# Fitting a helical minibinder to CheY

A surface that mixes oily and charged side chains poses a chemical problem: a binder must cover the oily ones without stranding charges away from water. The target here is a putative chemotaxis response regulator receiver protein, CheY, from Nitrosopumilaceae. All structures and binding effects below are predicted by computation, and none is measured.

Target sequence: MKIRVMLIDDYHDVTGVISEFLGFNSIDVIAIGRNGKEAVELYKKYSPDVVVMDYLMPQYNGLYGLENIRKINPNAKVIMLTGSVDEKLQDELIAQGASEILPKPSSMNIIMETIKKVSINNSIPLSN

Starting binder, 63 residues: NPKPTTPAEKREAARRKKELLKELDEANYELVQIKTGQLPATPEEEEAVKAEKARIIAELRAL

Folding the sequences together gives this model.
């Protein structure tokens, strides 16, 4: 069975290269959204196994998306991509239950391996 | 080339796929850095990476 992934990023070139790479690795990108509000709407509609979501997005950022997805499903697997080294932000993402935080940019292989890791992990999320 | 059928041919196809995916990852990483302004590149340099990527994808699809 293929892992069902949702990608949330406001740069189409970025979601395009990730989706292409994952497709060659038998991971199914089932939805693509452009902000945290779309992330919540698409999560409700498609129930993905893993969400890969950028933090910095106009209007509704990744923290908004993470918080509200976790309200829908407290066991949601959400990988956050951030270019920020701000420890306060990273602490907040962990507290809100991010499964992993990756730097932006990350290689497609790192993103793929992280998707595989969190998709099989039934342990307690990073938030307590 | 015909699709692999023997265990040895399947192992070689899998090995080649891993090699091509590593090359694709490297090309994609470079392209994202160019598009986000993190790596300066001339239009010719960007097009060369795109051409290399296209060749890699064609080979992946042929496997």
């Amino acid at each position: 069975m293929k892992i069902r992934v949702m990608l949330i990023d406001d740069y189409h070139d970025v979601t395009g290269v990730i989706s292409e790479f994952l497709g060659f690795n038998s991971i199914d990108v089932i939805a693509i959204g452009r902000n945290g509000k779309e992330a919540v709407e698409l999560y409700k509609k498609y129930s993905p196994d893993v969400v890969v979501m950028d933090y910095l997005m106009p209007q509704y950022n990744g923290l908004y998306g993470l918080e509200n997805i976790r309200k829908i499903n407290p066991n949601a697997k959400v990988i956050m991509l951030t270019g920020s080294v701000d420890e306060k932000l990273q602490d907040e993402l962990i507290a809100q239950g991010a499964s992993e935080i990756l730097p932006k940019p990350s290689s497609m292989n790192i993103i793929m391996e992280t998707i595989k890791k969190v998709s099989i992990n039934n342990s307690i999320p990073l938030s307590n | 080339n015909p699709k692999p059928t023997t265990p040895a041919e399947k192992r070689e196809a899998a090995r080649r796929k891993k090699e091509l995916l590593k090359e694709l990852d490297e090309a994609n990483y470079e392209l994202v850095q160019i598009k986000t302004g993190q790596l300066p590149a001339t239009p010719e340099e960007e097009e060369a990476v795109k051409a290399e990527k296209a060749r890699i994808i064609a080979e992946l699809r042929a496997l």

Each design makes replacements in the parent sequence, meaning the best binder so far, and is compared with it.

## The first helix and the following loop

Problem: The starting binder has no reliably modelled position on the target, so its D25 (first helix) and Q38 (loop) have no assignable partners. Is D25E/Q38L predicted to gain or lose affinity?

Solution: It loses predicted affinity and is dropped. Its placement is also uncertain, so contacts cannot explain the loss.

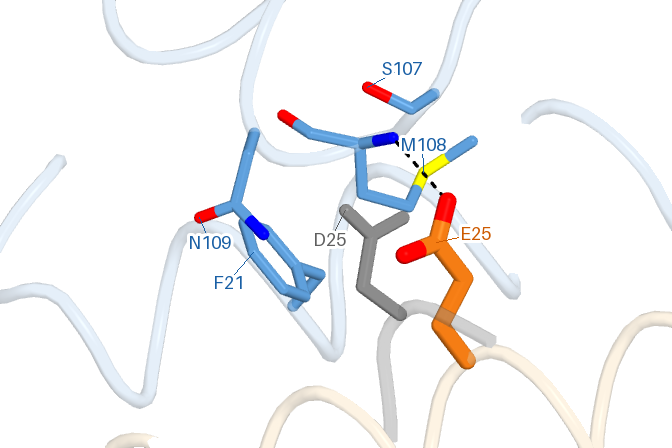
Binder D25E near target F21, M108 and N109, with the old side chain gray, the new one orange and target residues blue. Throughout, dashed lines are the polar contacts of just the one model drawn; the description keeps to bonds found in a majority of the models.

Problem: Binder K17, in the first helix, likewise has no assignable partner. Is K17R/Q38H likely to make the binder stickier?

Solution: Yes, likely stickier, and it becomes the parent sequence. A credible pose emerges, with R17 hydrogen bonding to the backbone of target F24 and H38 resting against target P105. These widely spaced contacts may steady the helix, though neither replacement can be credited alone.

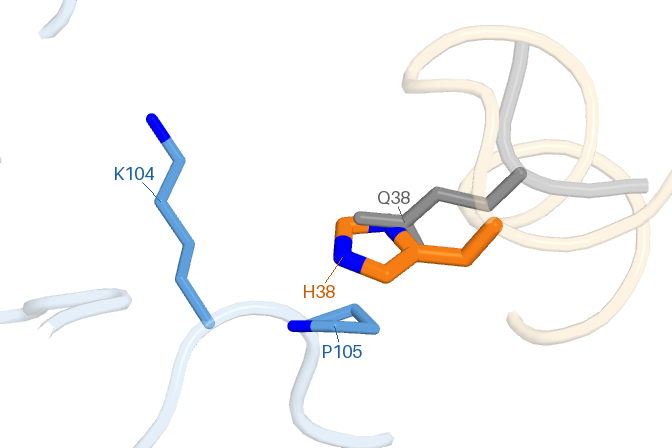
Binder Q38H beside target K104 and P105.

Problem: In the first helix, binder L21 contacts target F24, and K35 forms a salt bridge with target D13. Predict the direction in which L21Q/K35G shifts affinity.

Solution: Sharply downward, by prediction, and the pose becomes uncertain. Glutamine makes an oily contact polar, while glycine removes a charge pair and can loosen a helix. Either could be responsible.

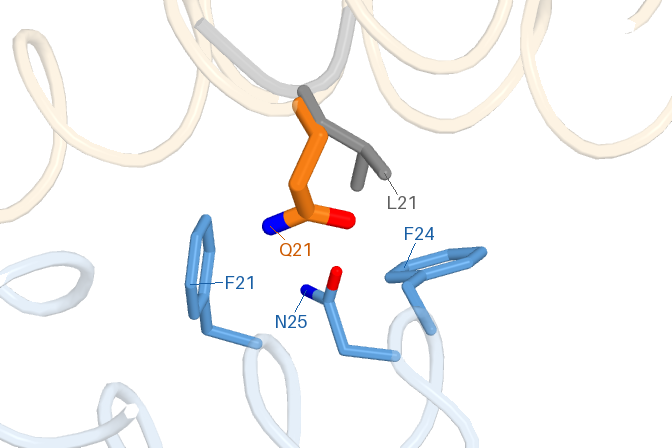
Binder L21Q, overlaid on the parent pose, near target F21, F24 and N25.

Problem: Binder Y29 lies across target loop residues P105, S106 and S107, while L60, in the second helix, meets target F24. Would swapping the parent sequence for Y29G/L60F improve our hit?

Solution: No, it is a large predicted setback, with no dependable pose. Glycine gives up a broad ring surface and phenylalanine may crowd its neighbors, but their effects cannot be separated.

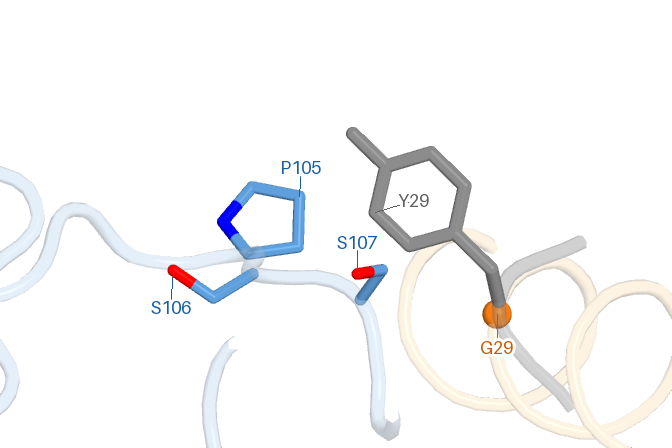
Binder Y29G beside target P105, S106 and S107.

Problem: Binder L31, in the first helix, makes no consistent target contact. Would L31Y hurt how this binder sticks?

Solution: No, it should help, and it is carried forward. Y31 touches target D13 and V17 and hydrogen bonds to D13. Tyrosine's longer reach probably lets its ring cover the valine while its hydroxyl meets the carboxylate.

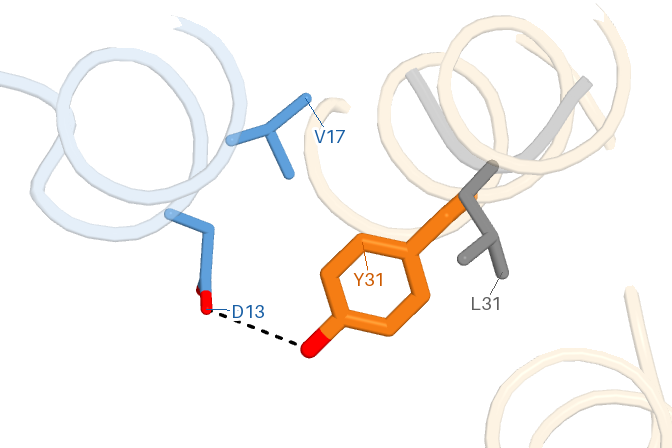
Binder L31Y beside target D13 and V17.

## Around the target's phenylalanines

Problem: Binder L24, in the first helix, nestles against target F21 and F24. Would you expect L24F to help the binder engage?

Solution: No, it should hinder engagement greatly. The binder can no longer be placed with confidence, perhaps because a rigid ring cannot fit the space that leucine fills.

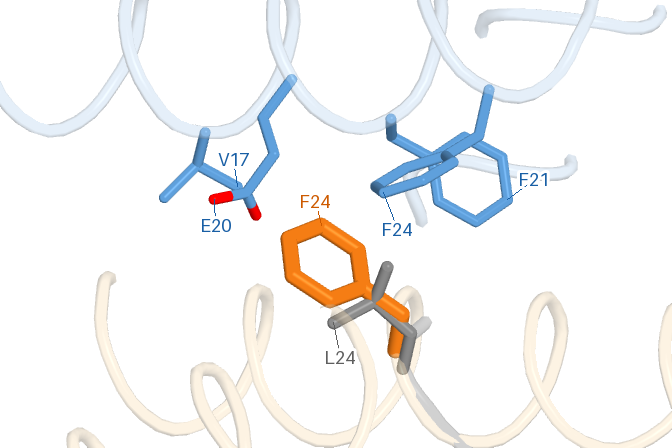
Binder L24F, overlaid on the parent pose, near target V17, E20, F21 and F24.

Problem: Starting again from that leucine, does L24I gain or lose predicted affinity?

Solution: It loses predicted affinity. I24 keeps target F21 but loses target F24, as does binder L21. Isoleucine matches leucine in size but branches nearer the backbone, so shape appears to matter as well as bulk.

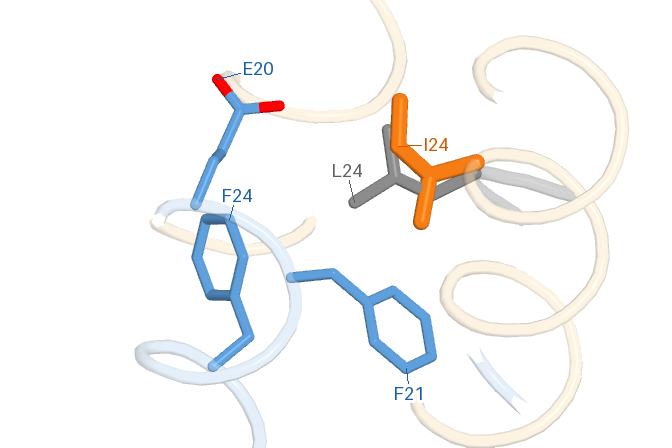
Binder L24I beside target E20, F21 and F24.

Problem: Binder L21 leans on target F24. Is L21W likely to make the binder stickier?

Solution: No, likely far less sticky. No trustworthy pose remains, which suggests that the broad indole ring is too large for this spot.

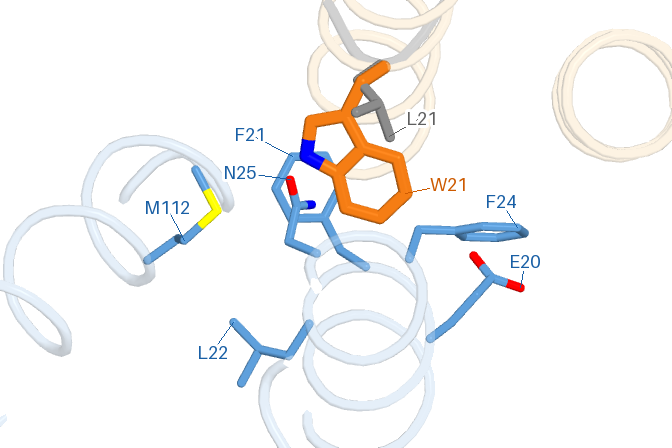
Binder L21W, overlaid on the parent pose, near target F21, F24 and N25.

Problem: Binder L60 reaches target F24 from the second helix. Predict the direction in which L60I shifts affinity.

Solution: Neither direction; affinity is likely about unchanged, and the parent sequence stays. I60 preserves the contact, so this position seems less particular about branching than binder position 24.

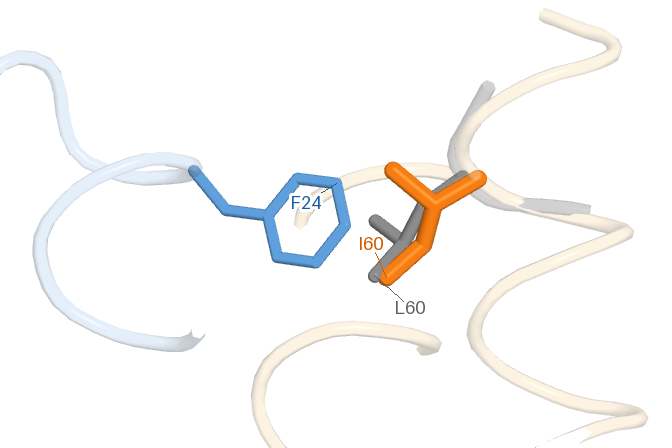
Binder L60I beside target F24.

## Polar contacts and their neighbors

Problem: Binder D25 touches target F21, M108 and N109 and hydrogen bonds to the backbone of the latter two; L60 contacts target F24. Would D25S/L60S improve our hit?

Solution: No, the prediction is a major setback, and the pose is in doubt. Serine lacks both aspartate's charge and leucine's oily surface, so either replacement might be costly.

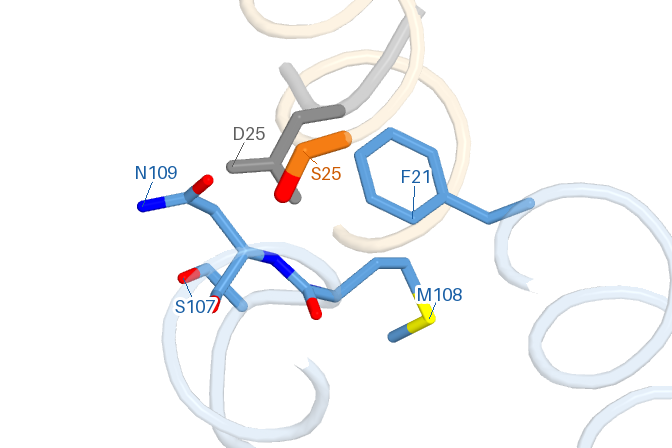
Binder D25S, overlaid on the parent pose, near target F21, M108 and N109.

Problem: Binder K35 lies against target D13. Would K35Y hurt how this binder sticks?

Solution: Yes, it is predicted to hurt badly. Y35 contacts target Y11 instead, and binder Y31 loses target V17. The new aromatic contact probably cannot repay that loss and the removal of a positive charge beside an acidic residue.

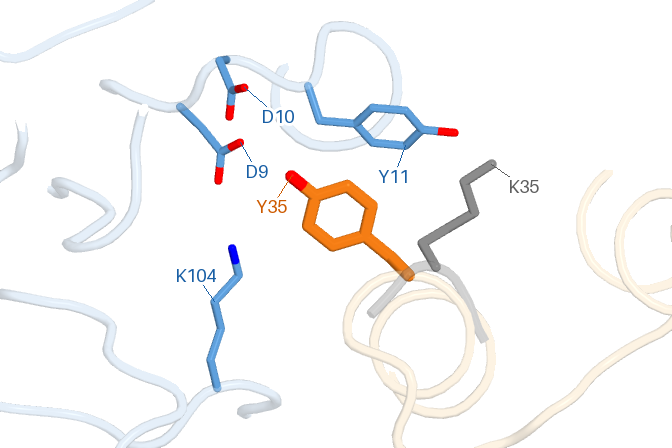
Binder K35Y near target D9, D10, Y11 and K104, with the old binder overlaid on the new pose.

Problem: Binder N28, in the first helix, touches target V17 and M108, while K53, in the second, forms a salt bridge with target E20. Would you expect N28S/K53R to help the binder engage?

Solution: Yes, it should help greatly, and it becomes the parent sequence. S28 retains only target M108, while R53 keeps the salt bridge and adds target V17. Binder Y31 loses its contact and hydrogen bond with target D13, and binder I57 loses target E20. The smaller serine may make room for the longer arginine, but neither is tested alone.

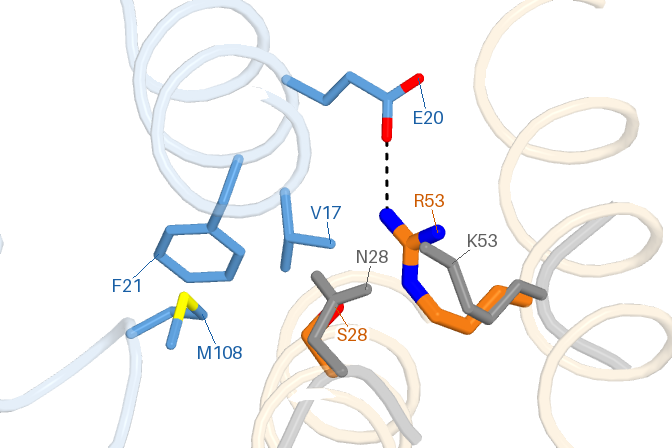
Binder N28S/K53R among target V17, E20, F21 and M108.

## The second helix

Problem: Binder I57 and R61 both touch target F24. Does I57T/R61V gain or lose predicted affinity?

Solution: Neither; it is about unchanged, and the pair is not kept. Both new residues still meet target F24, and T57 also reaches target E20. This edge may tolerate variety, or the two effects may cancel.

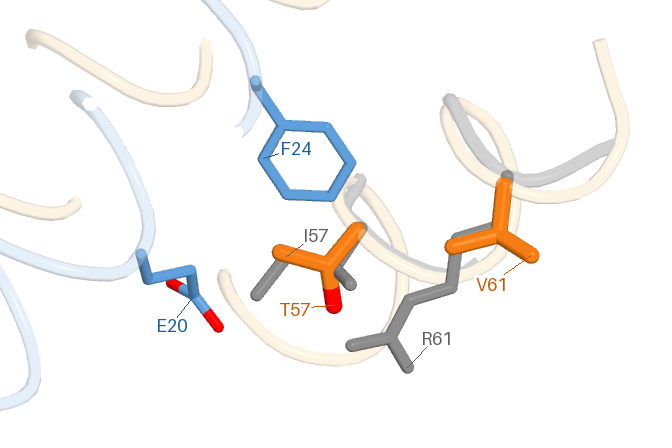
Binder I57T/R61V beside target E20 and F24.

## The middle of the first helix

Problem: Binder D25 contacts target F21 and N109 and hydrogen bonds to the backbone of target M108 and N109. Is D25M likely to make the binder stickier?

Solution: No, likely much less sticky, with no convincing pose. A carboxylate suits exposed backbone NH groups near the start of a helix, and methionine is a poor substitute. Aspartate's length and charge probably both matter, consistent with the earlier glutamate and serine designs.

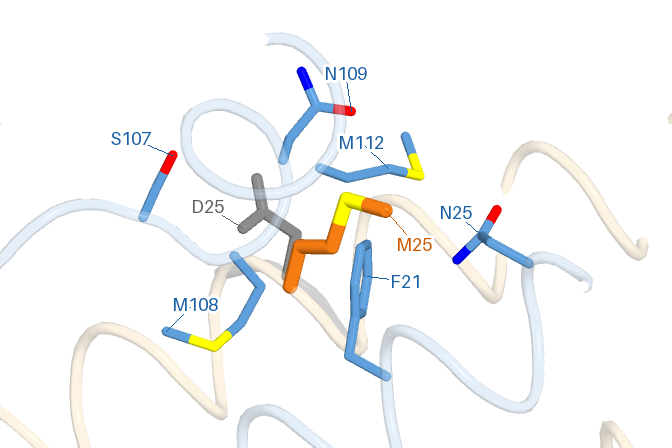
Binder D25M, overlaid on the parent pose, near target F21, M108 and N109.

Problem: Binder S28 touches target M108, and L60 touches target F24. Predict the direction in which S28I/L60W shifts affinity.

Solution: Steeply downward, by prediction, and the placement becomes unreliable. Both replacements add bulk, so crowding at either position is plausible.

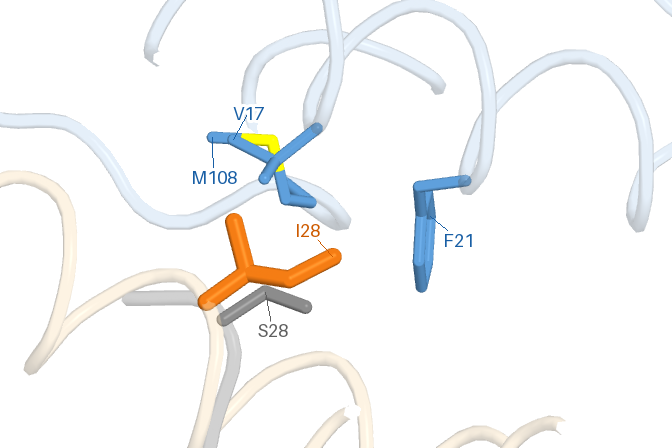
Binder S28I near target V17, F21 and M108.

Problem: Binder L21 now only grazes target F21, F24 and N25, while Y31 rests on target V17. Would L21Y/Y31R improve our hit?

Solution: No, it is a large predicted setback that leaves the pose unresolved. Tyrosine may crowd position 21, as tryptophan seemed to, while arginine puts a charge by the target's oily valine. The blame cannot be divided.

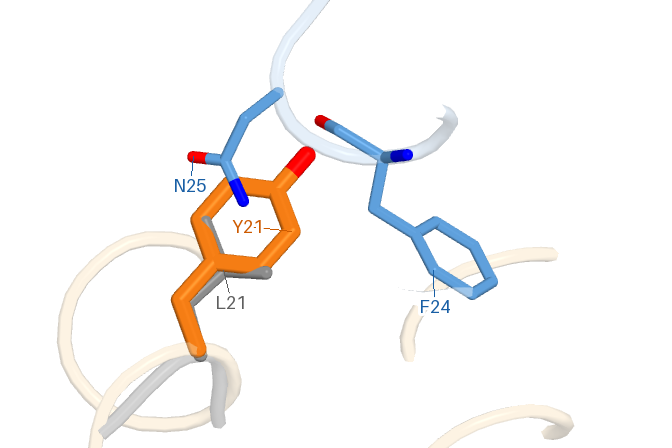
Binder L21Y, overlaid on the parent pose, near target F24 and N25.

Problem: Binder S28 contacts just target M108. Would S28L hurt how this binder sticks?

Solution: Yes, it is predicted to hurt. L28 reaches target V17, F21 and M108, binder Y31 regains its hydrogen bond to target D13, and binder K35 gains target Y11. However, binder R53 loses target V17. Leucine may displace the arginine, and the added contacts evidently do not compensate.

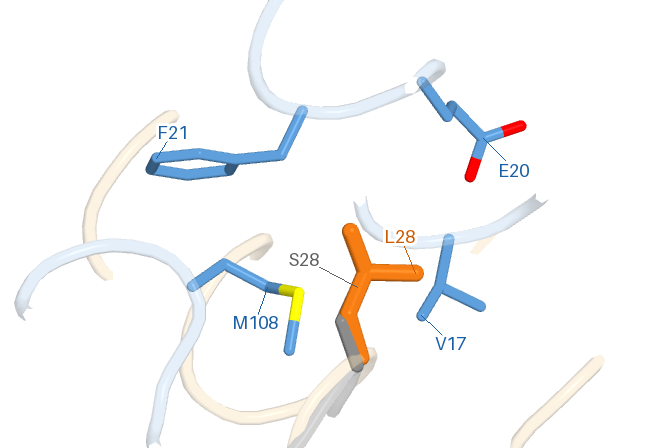
Binder S28L among target V17, E20, F21 and M108.

## What this target wants

The best design carries K17R/N28S/L31Y/Q38H/K53R. It has a confidently modelled interface and is predicted to bind far better than the starting binder.

Final sequence: NPKPTTPAEKREAARRRKELLKELDEASYEYVQIKTGHLPATPEEEEAVKAERARIIAELRAL

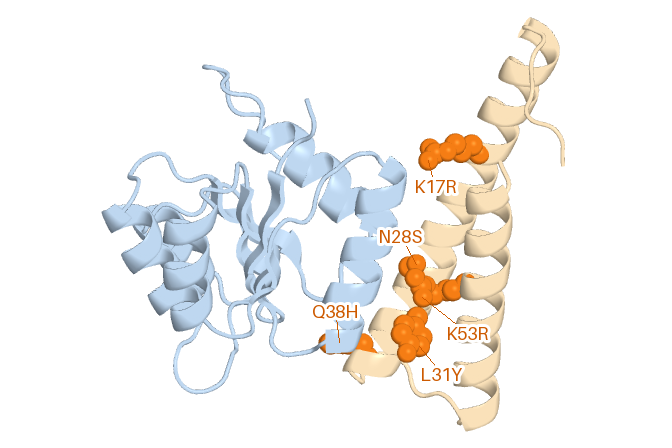
The final complex, with the target pale blue, the binder pale orange and side chains that differ from the start as orange spheres.

The predictions favor moderately sized aliphatic side chains around target F21 and F24: leucine at binder positions 21 and 24, and leucine or isoleucine at 60. Binder I57 and R61 also border target F24 but appear more forgiving.

They favor aspartate at binder position 25 for the backbone of target M108 and N109, and lysine at 35 for target D13. A small serine at 28 does best together with arginine at 53, which pairs with target E20. Binder Y31, V32 and R53 cover target V17.

Along the target's loops, the favored design sets Y29, Q33 and H38 against target P105, and T36 against target Y11. At the other end, binder R17 holds the backbone of target F24. These contacts lack individual tests.

The predictions argue against large rings at binder positions 21 and 24, isoleucine at 24, added bulk at 28, and giving up the charges at 25 and 35. Here, shape and charge matching appear to count for more than extra contacts.